Designing a minibinder for Geoglobus Cas4

The target is the CRISPR-associated exonuclease Cas4 from Geoglobus: MRFIASWVFKCPYWVYLKNKYPEYDGISRESVKRGREAEIKFREVLEERNVKFAYQKWLTLKTRYFTIVGKADFLTSDAVYEVKSVRRFREPSRNWVGQVNLYMAMSGRRKGVIVQYDGQGFEEHSLRFSRSLLDESISYFQDLYSGKFTRDYTQCSHCSYSFICLK

The starting minibinder is: MKEIEKKMLKELKKRFKSPKYFTKIFKMEFKKYKNKDGSIEYEIRVIFFLKKGRYVDVTMIYNPNTGMYKLRFKIKR

Predicted structure:
């Protein structure tokens, strides 16, 4: 059974709906386009810094019962970078931090960077690998593996399935 | 305070080190802030001049309590 690293700490019921009714995900074509632009722009930044990287590298973490997979935006010799397109710079969510922490575990890097792009500039947030956060991440997916899809109502305001779940 | 400024400038130069693109560095500002929760942060603002009339306007914020850096920048013409 495979889980996607970017799901970590999202509402478990969102993950259930995403897997059962993927065609009703509310993500827009515009959001996909903005995400690609952010990656292209940050690739230029790394190139200007003369930093070697692997782009869109698939990473895996195998557990006894399931595998977690994800695609890192940029993997350098000392860090993993994950680029997020935003309207306004914000504090990284637990979801974003957990995703990058998983990538650090999968890649053997001790440093991670969340990069936010707002269409004009960047904000980089540096992270160090956390074993306790990794353990929490694995526990989160273990609950999903056991069929525990408990709603997290604190995430509903930005949920792409809220039109199904809340109505 | 001078030690923290040097540490931050060194880290910033490390992140923007590109011999073929940087011609000149100009330090704009270094500040110490006290947040509402009483924690201390340090801010440095720097201009890195690039070839072809471009420049990078960079702000780096350092929190010594967490050891974390936040880096905000734009590449301009």
């Amino acid at each position: 059974m495979r889980f996607i690293a970017s799901w970590v700490f999202k509402c478990p019921y969102w993950v259930y709906l995403k897997n059962k009714y993927p065609e009703y995900d509310g993500i827009s074509r515009e959001s996909v386009k903005r995400g690609r632009e952010a990656e292209i722009k940050f690739r230029e930044v790394l190139e200007e810094r003369n930093v070697k990287f692997a782009y869109q590298k698939w990473l895996t973490l195998k557990t006894r019962y399931f595998t977690i997979v994800g695609k890192a935006d940029f993997l350098t010799s000392d860090a993993v970078y994950e680029v997020k397109s935003v309207r306004r710079f914000r504090e990284p969510s637990r979801n974003w931090v957990g995703q990058v922490n998983l990538y650090m575990a999968m890649s053997g890097r001790r440093k991670g960077v969340i990069v936010q792009y707002d269409g004009q500039g960047f904000e980089e947030h540096s992270l160090r690998f956390s074993r306790s956060l990794l353990d929490e991440s694995i526990s989160y997916f273990q609950d999903l593996y056991s069929g525990k899809f408990t709603r997290d109502y604190t995430q509903c305001s930005h949920c792409s399935y809220s039109f199904i779940c809340l109505k | 305070m001078k030690e923290i400024e040097k540490k931050m400038l060194k880290e910033l130069k490390k992140r923007f080190k590109s011999p073929k693109y940087f011609t000149k560095i100009f330090k704009m500002e270094f500040k110490k802030y006290k947040n509402k929760d009483g924690s201390i942060e340090y801010e440095i603002r720097v201009i890195f001049f690039l070839k072809k009339g471009r420049y990078v306007d960079v702000t780096m914020i350092y929190n010594p309590n967490t050891g974390m850096y936040k880096l905000r920048f734009k590449i301009k013409r």

All structures and binding effects here are model predictions, so experiments could give different results.

What happens when the binder takes the swaps R72F and F73L, both in its fourth strand? The variant is predicted to bind more weakly and is dropped. In the parent sequence, R72 rests against the target's F89 and forms a salt bridge with E123, while F73 lies against V45, F122 and E124 and shares a backbone hydrogen bond with F122. The variant cannot be placed reliably, but losing either the charge or the broad ring at 73 could be responsible.

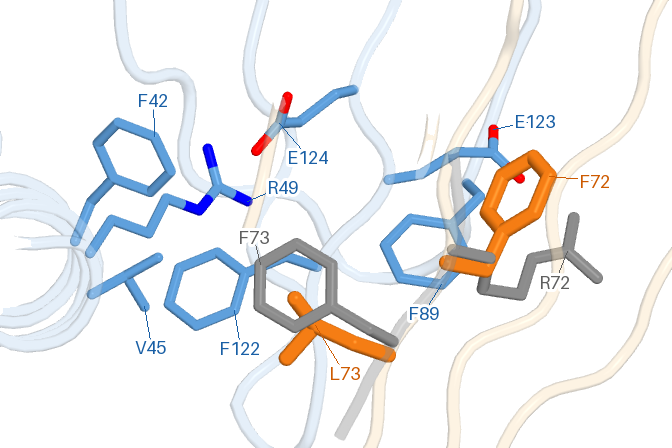
R72F and F73L overlaid on the parent's pose, with old side chains gray, new ones orange and target residues, including V45, F89, F122 and E123, blue. Only one of the repeated predictions is pictured each time, with dashes for its possible hydrogen bonds; a bond that most other predictions lack is treated as absent in the text.

How does F73L fare alongside K74A instead? Binding is again predicted to be weaker, so the parent sequence stays. Alanine removes the long side chain that lay against the target's Q120, and the binding position is again uncertain. Since both trials share F73L, suspicion falls on leucine as a substitute for the ring, though neither isolates it.

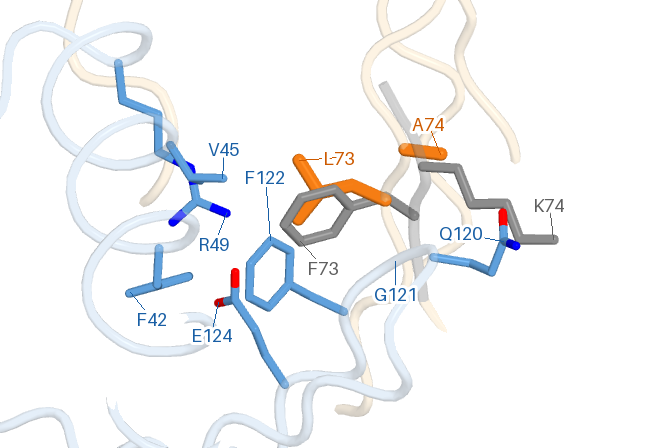
F73L and K74A with target residues including V45, Q120 and F122.

What about F16V in the binder's first helix, with K70E in the fourth strand? This pair is predicted to bind more weakly and is set aside. F16 leaned on the target's R49, while K70 formed a salt bridge with E91 and lay along E123 and H125. No dependable pose emerges, but a glutamate at 70 would plausibly be repelled by those acidic neighbors.

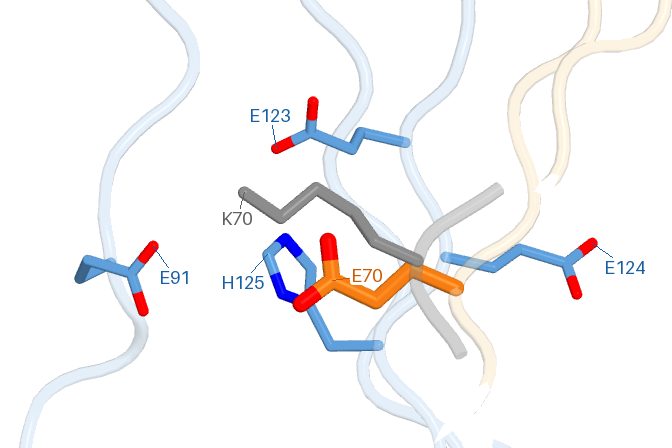
K70E overlaid on the parent's pose, with target E91, E123, E124 and H125.

What follows from M68L and Y69W, neighbors in the fourth strand? The design is predicted to bind far more tightly and becomes the parent sequence. Y69 offered backbone hydrogen bonding to the target's S126. W69 keeps and extends that bonding, and its larger ring spreads over V113, E124 and S126. L68 touches L127 but loses methionine's contact with S126.

Elsewhere, the binder's R15 trades its bonds to the target's E124 and S126 for contact with the like-charged R49, K70 loses its salt bridge to E91, and K74 gains a hydrogen bond to Q120. The extra surface covered by tryptophan is a likely benefit, although both swaps arrive together.

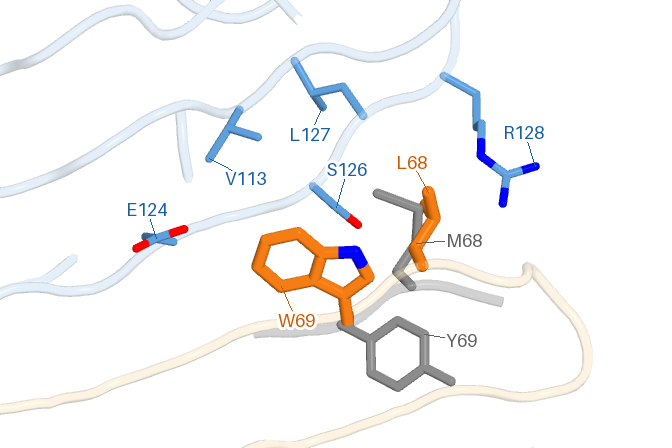
M68L and Y69W with target V113, E124, S126, L127 and R128.

What do P19T, in a binder loop, and K70R do? They are predicted to weaken binding and are not kept. Neither residue at 19 makes lasting contact with the target. R70 retains lysine's charge and its contact with the target's H125, but no longer lies against E123, which may contribute to the decline.

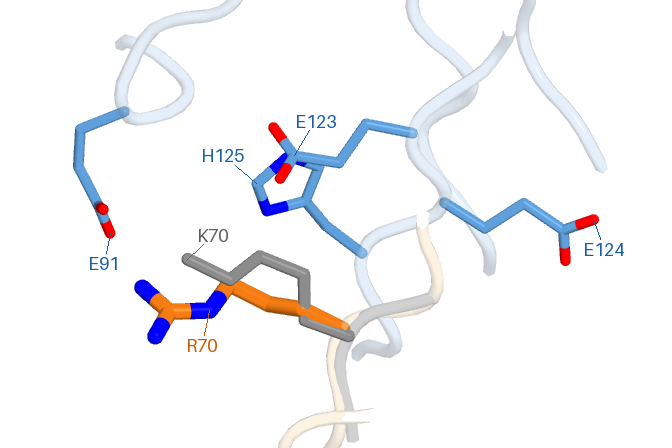
K70R with target E91, E123, E124 and H125.

How does the binder respond to L50K in its second strand, together with L68N? Predicted binding is about the same, and the parent sequence stands. L50 only grazed the target's E48, whereas K50 forms a salt bridge with it. N68 exchanges leucine's nonpolar contact with L127 for glancing ones with S126, L127 and R128. The binder's K70 also regains its bridge to E91, while Y21 leaves E48 and K74 leaves G121. These gains and losses may cancel.

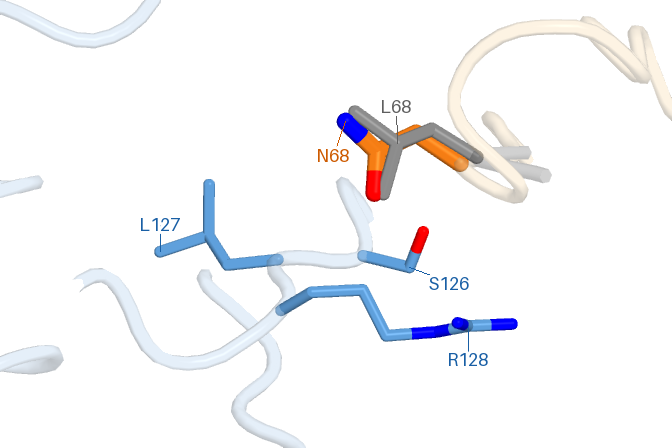
L68N with target S126, L127 and R128.

What is the effect of R54E in the third strand, with G67R and F73N in the fourth? Much weaker binding is predicted, and the swaps are discarded. R54 formed a salt bridge with the target's E48, which glutamate would be expected to repel. Arginine at 67 brings positive charge to a spot that brushed the target's R128, and asparagine replaces the ring against V45 and F122 with a small polar group. With the pose unresolved, any of these could matter.

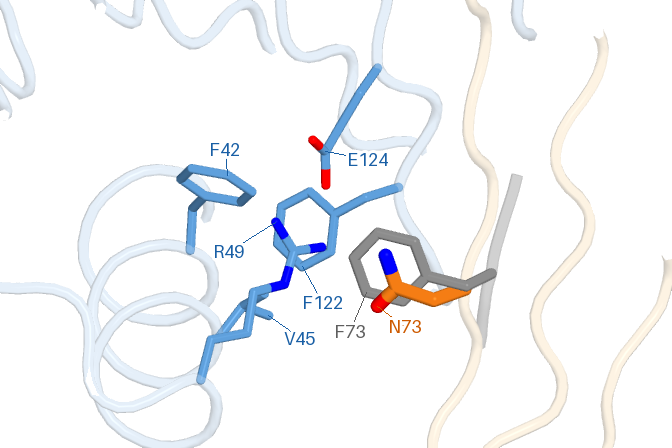
F73N with target F42, V45, R49, F122 and E124.

Next, what do F16A and L71R bring? The variant is predicted to bind far more weakly, leaving the parent sequence in place. F16 by now only skimmed the target's R49, and A16 makes a backbone hydrogen bond to it. R71 preserves leucine's backbone bond and contact with E124 and adds a salt bridge there, but sits near the positive R49. The binder's R15 also moves from R49 toward the target's K111. The new bonds evidently do not compensate, perhaps because position 71 suits a compact, nonpolar side chain.

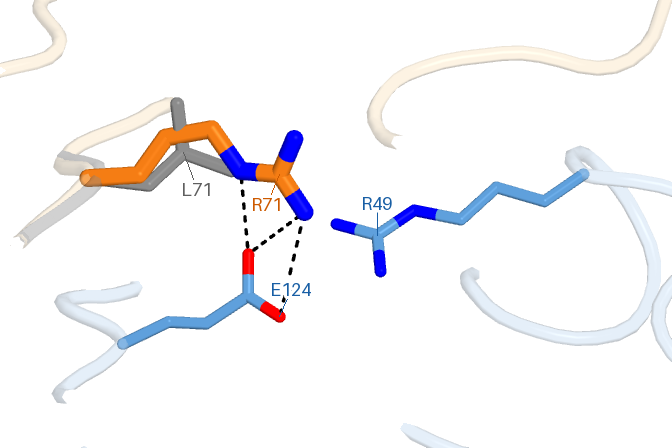
L71R with target R49 and E124.

Where do G67L and L68M lead? The prediction is much weaker binding, so neither is retained. L67 loses glycine's faint contact with the target's R128, and M68 only brushes S126 and L127. The binder's W69 also slips off V113, while R15 and K70 recover their original polar bonds. Glycine permits backbone shapes that leucine disfavors, so the swap may unsettle this end of the strand.

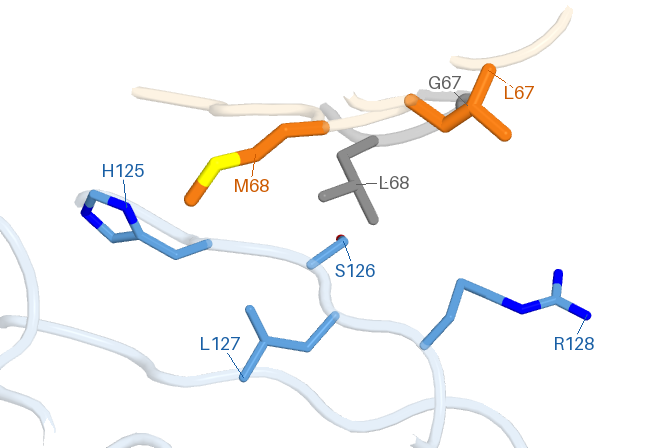
G67L and L68M with target H125, S126, L127 and R128.

And if G67L is paired with R72E? This too is predicted to bind far more weakly and is dropped. L67 now rests against the target's R128. E72 still touches F89, but the salt bridge with E123 gives way to two neighboring negative charges, and the binder's K74 loses Q120 and G121. Repulsion is a reasonable explanation, though G67L also appeared in the previous trial and may share the blame.

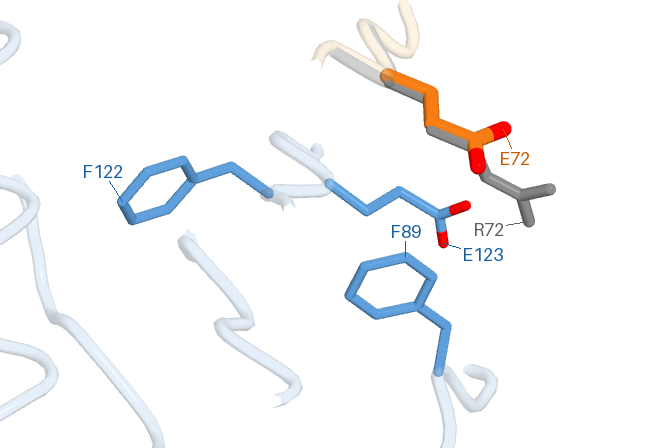
R72E with target F89, F122 and E123.

How do F16M and L71F compare with the parent sequence? They are predicted to weaken binding greatly and are not carried forward. F16 had little contact with the target's R49, whereas L71 lay directly against E124. The model finds no trustworthy arrangement for the variant. A rigid ring may fit poorly at 71, or the helix swap may disturb the binder itself.

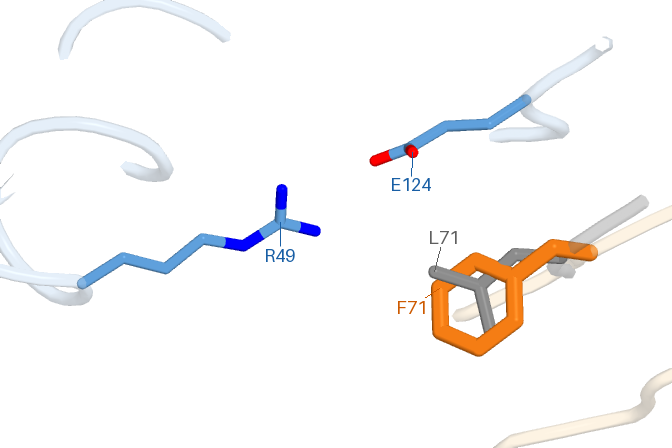
L71F with target R49 and E124.

What comes of combining L50Y with F73V? Predicted binding is far weaker, and the parent sequence remains. L50 was marginal to the target's E48, while F73 covered V45, F122 and E124. The new contacts cannot be assigned with confidence, but valine, although nonpolar, is probably too short to cover what the ring did.

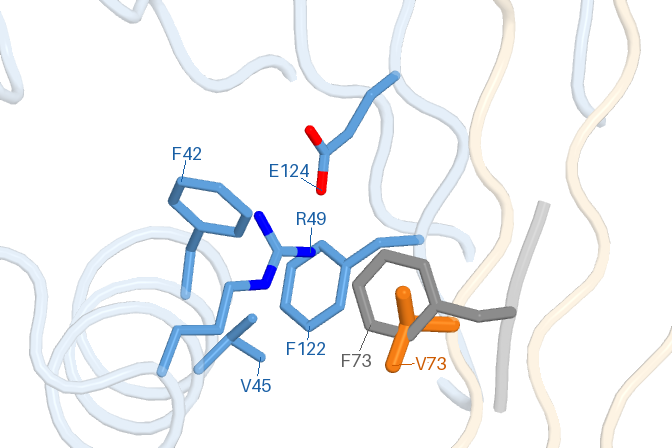
F73V with target F42, V45, R49, F122 and E124.

What if three consecutive residues change, through K70R, L71Q and R72Y? The binder is predicted to bind much more weakly, so all three are left behind. The original residues lay along the target's F89, E123, E124 and H125. Glutamine makes position 71 polar, and tyrosine removes the charge that paired with E123. The pose is too uncertain to separate these effects.

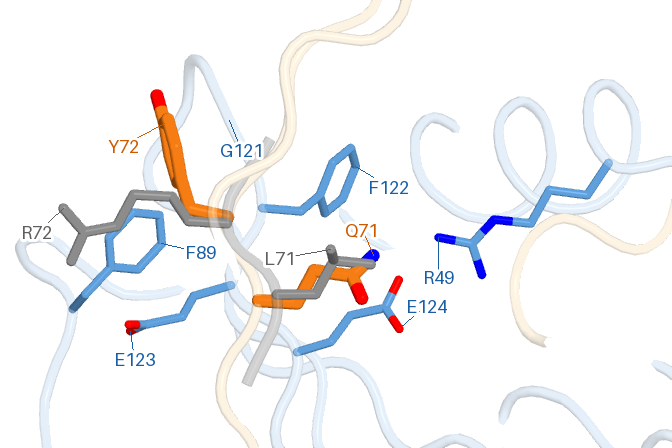
L71Q and R72Y with target residues including F89, E123 and E124.

How does L50Y behave beside G67K? Little or no change in binding is predicted, and the parent sequence is kept. Y50 lies against the target's E48 and hydrogen bonds to it, while the binder's Y21 loses that contact. K67 has no persistent partner, and R15 regains its salt bridge to the target's E124. Tyrosine thus seems tolerated at 50, pointing to F73V as the likelier problem in its earlier pairing. Position 67 apparently need not be glycine.

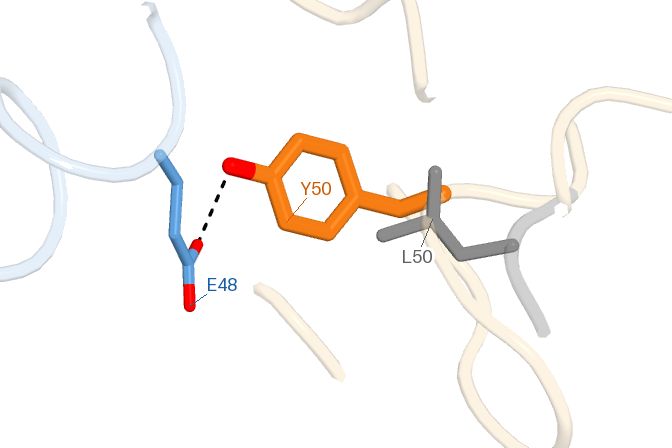
L50Y with target E48.

What results from R45K and L50F in the binder's second strand, plus I75Y in the fourth? Tighter binding is predicted, and this becomes the parent sequence. Position 45 has no lasting target contact before or after, F50 loses leucine's slight touch on the target's E48, and Y75 grazes E48 much as isoleucine did. The binder's R15 bridges to E124, and Y21 leaves E48. These contacts do not clearly explain the gain.

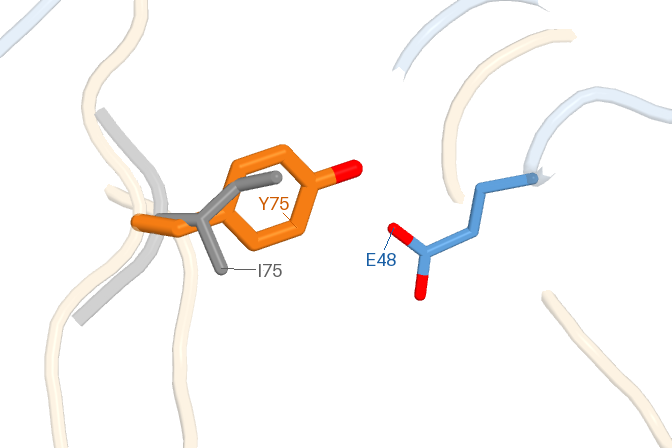
I75Y with target E48.

What do P19T and K70R do in this background? Now they are predicted to make the design bind more tightly, and both join the parent sequence. T19 still makes no lasting target contact, but R70 keeps both the target's E123 and H125, as lysine did. The binder's Y75 settles against E48, while R15 loses its bridge to E124. The same pair was predicted to weaken binding earlier, so its effect depends on the surrounding sequence, perhaps through how the strand sits.

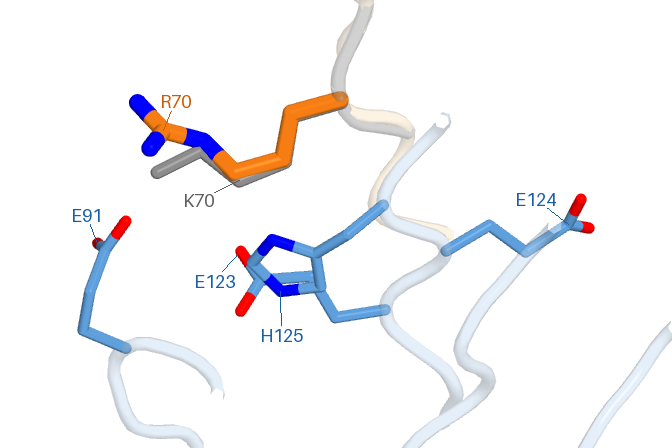
K70R with target E91, E123, E124 and H125.

How do L68F, W69Y and K74I affect the fourth strand? The variant is predicted to bind more weakly and is not adopted. F68 touches the target's L127 and R128 just as leucine does in the parent sequence. Y69 keeps the hydrogen bonds and contact with S126 but no longer reaches V113 or E124. I74 still meets Q120 and G121 but loses lysine's hydrogen bond to Q120. The result fits a preference for tryptophan at 69, without isolating it.

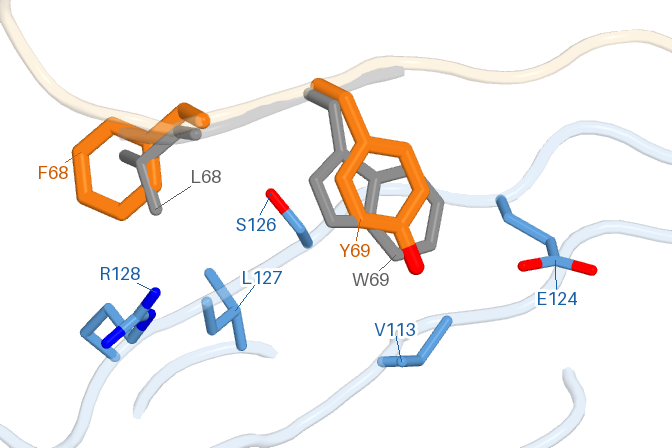
L68F and W69Y with target V113, E124, S126, L127 and R128.

What about R15M in the first helix, with L71W? Binding is predicted to be far weaker, so the parent sequence holds. M15 removes a positive charge near the target's R49, but also most of the contact with it. W71 keeps leucine's backbone bond and contact with E124, while the binder's R70 loses E123. The bulky ring may nudge the strand out of place, though the helix swap could also contribute.

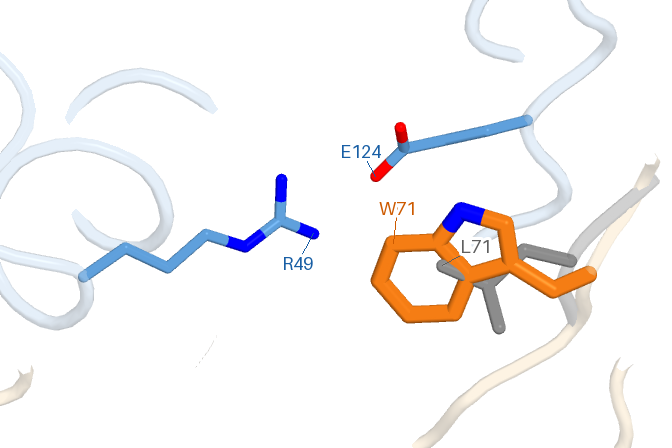
L71W with target R49 and E124.

The best design carries P19T, R45K, L50F, M68L, Y69W, K70R and I75Y, and is predicted to bind far more tightly than the start, with a confidently modelled interface: MKEIEKKMLKELKKRFKSTKYFTKIFKMEFKKYKNKDGSIEYEIKVIFFFKKGRYVDVTMIYNPNTGLWRLRFKYKR

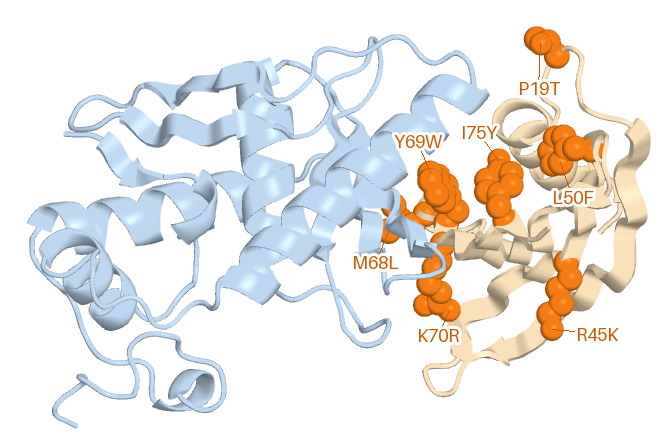
The final complex, with the target pale blue, the binder pale orange and side chains that differ from the start as orange spheres.

The predictions favor a binder whose fourth strand pairs with the target's own, with backbone hydrogen bonds from binder positions 69, 71 and 73 to the target's S126, E124 and F122. Their favored side chains are tryptophan at 69, reaching V113, leucine at 71 against E124, and phenylalanine at 73 over V45 and F122. Every variant replacing L71 or F73 is predicted to bind more weakly, although each also carries other swaps.

Around this core, the predictions favor positive side chains facing the target's acids: lysine or arginine at 70, depending on background, R72 beside E123 and F89, and R54 opposite E48. The binder's L68 against the target's L127, K74 bonded to Q120, Y75 against E48 and R15 against R49 complete the interface, while position 50 accepts varied chemistry. They argue against glutamate at 54, 70 or 72, smaller residues at 73, bulky or polar residues at 71, and leucine at 67. An added salt bridge or hydrogen bond is no guarantee of tighter predicted binding.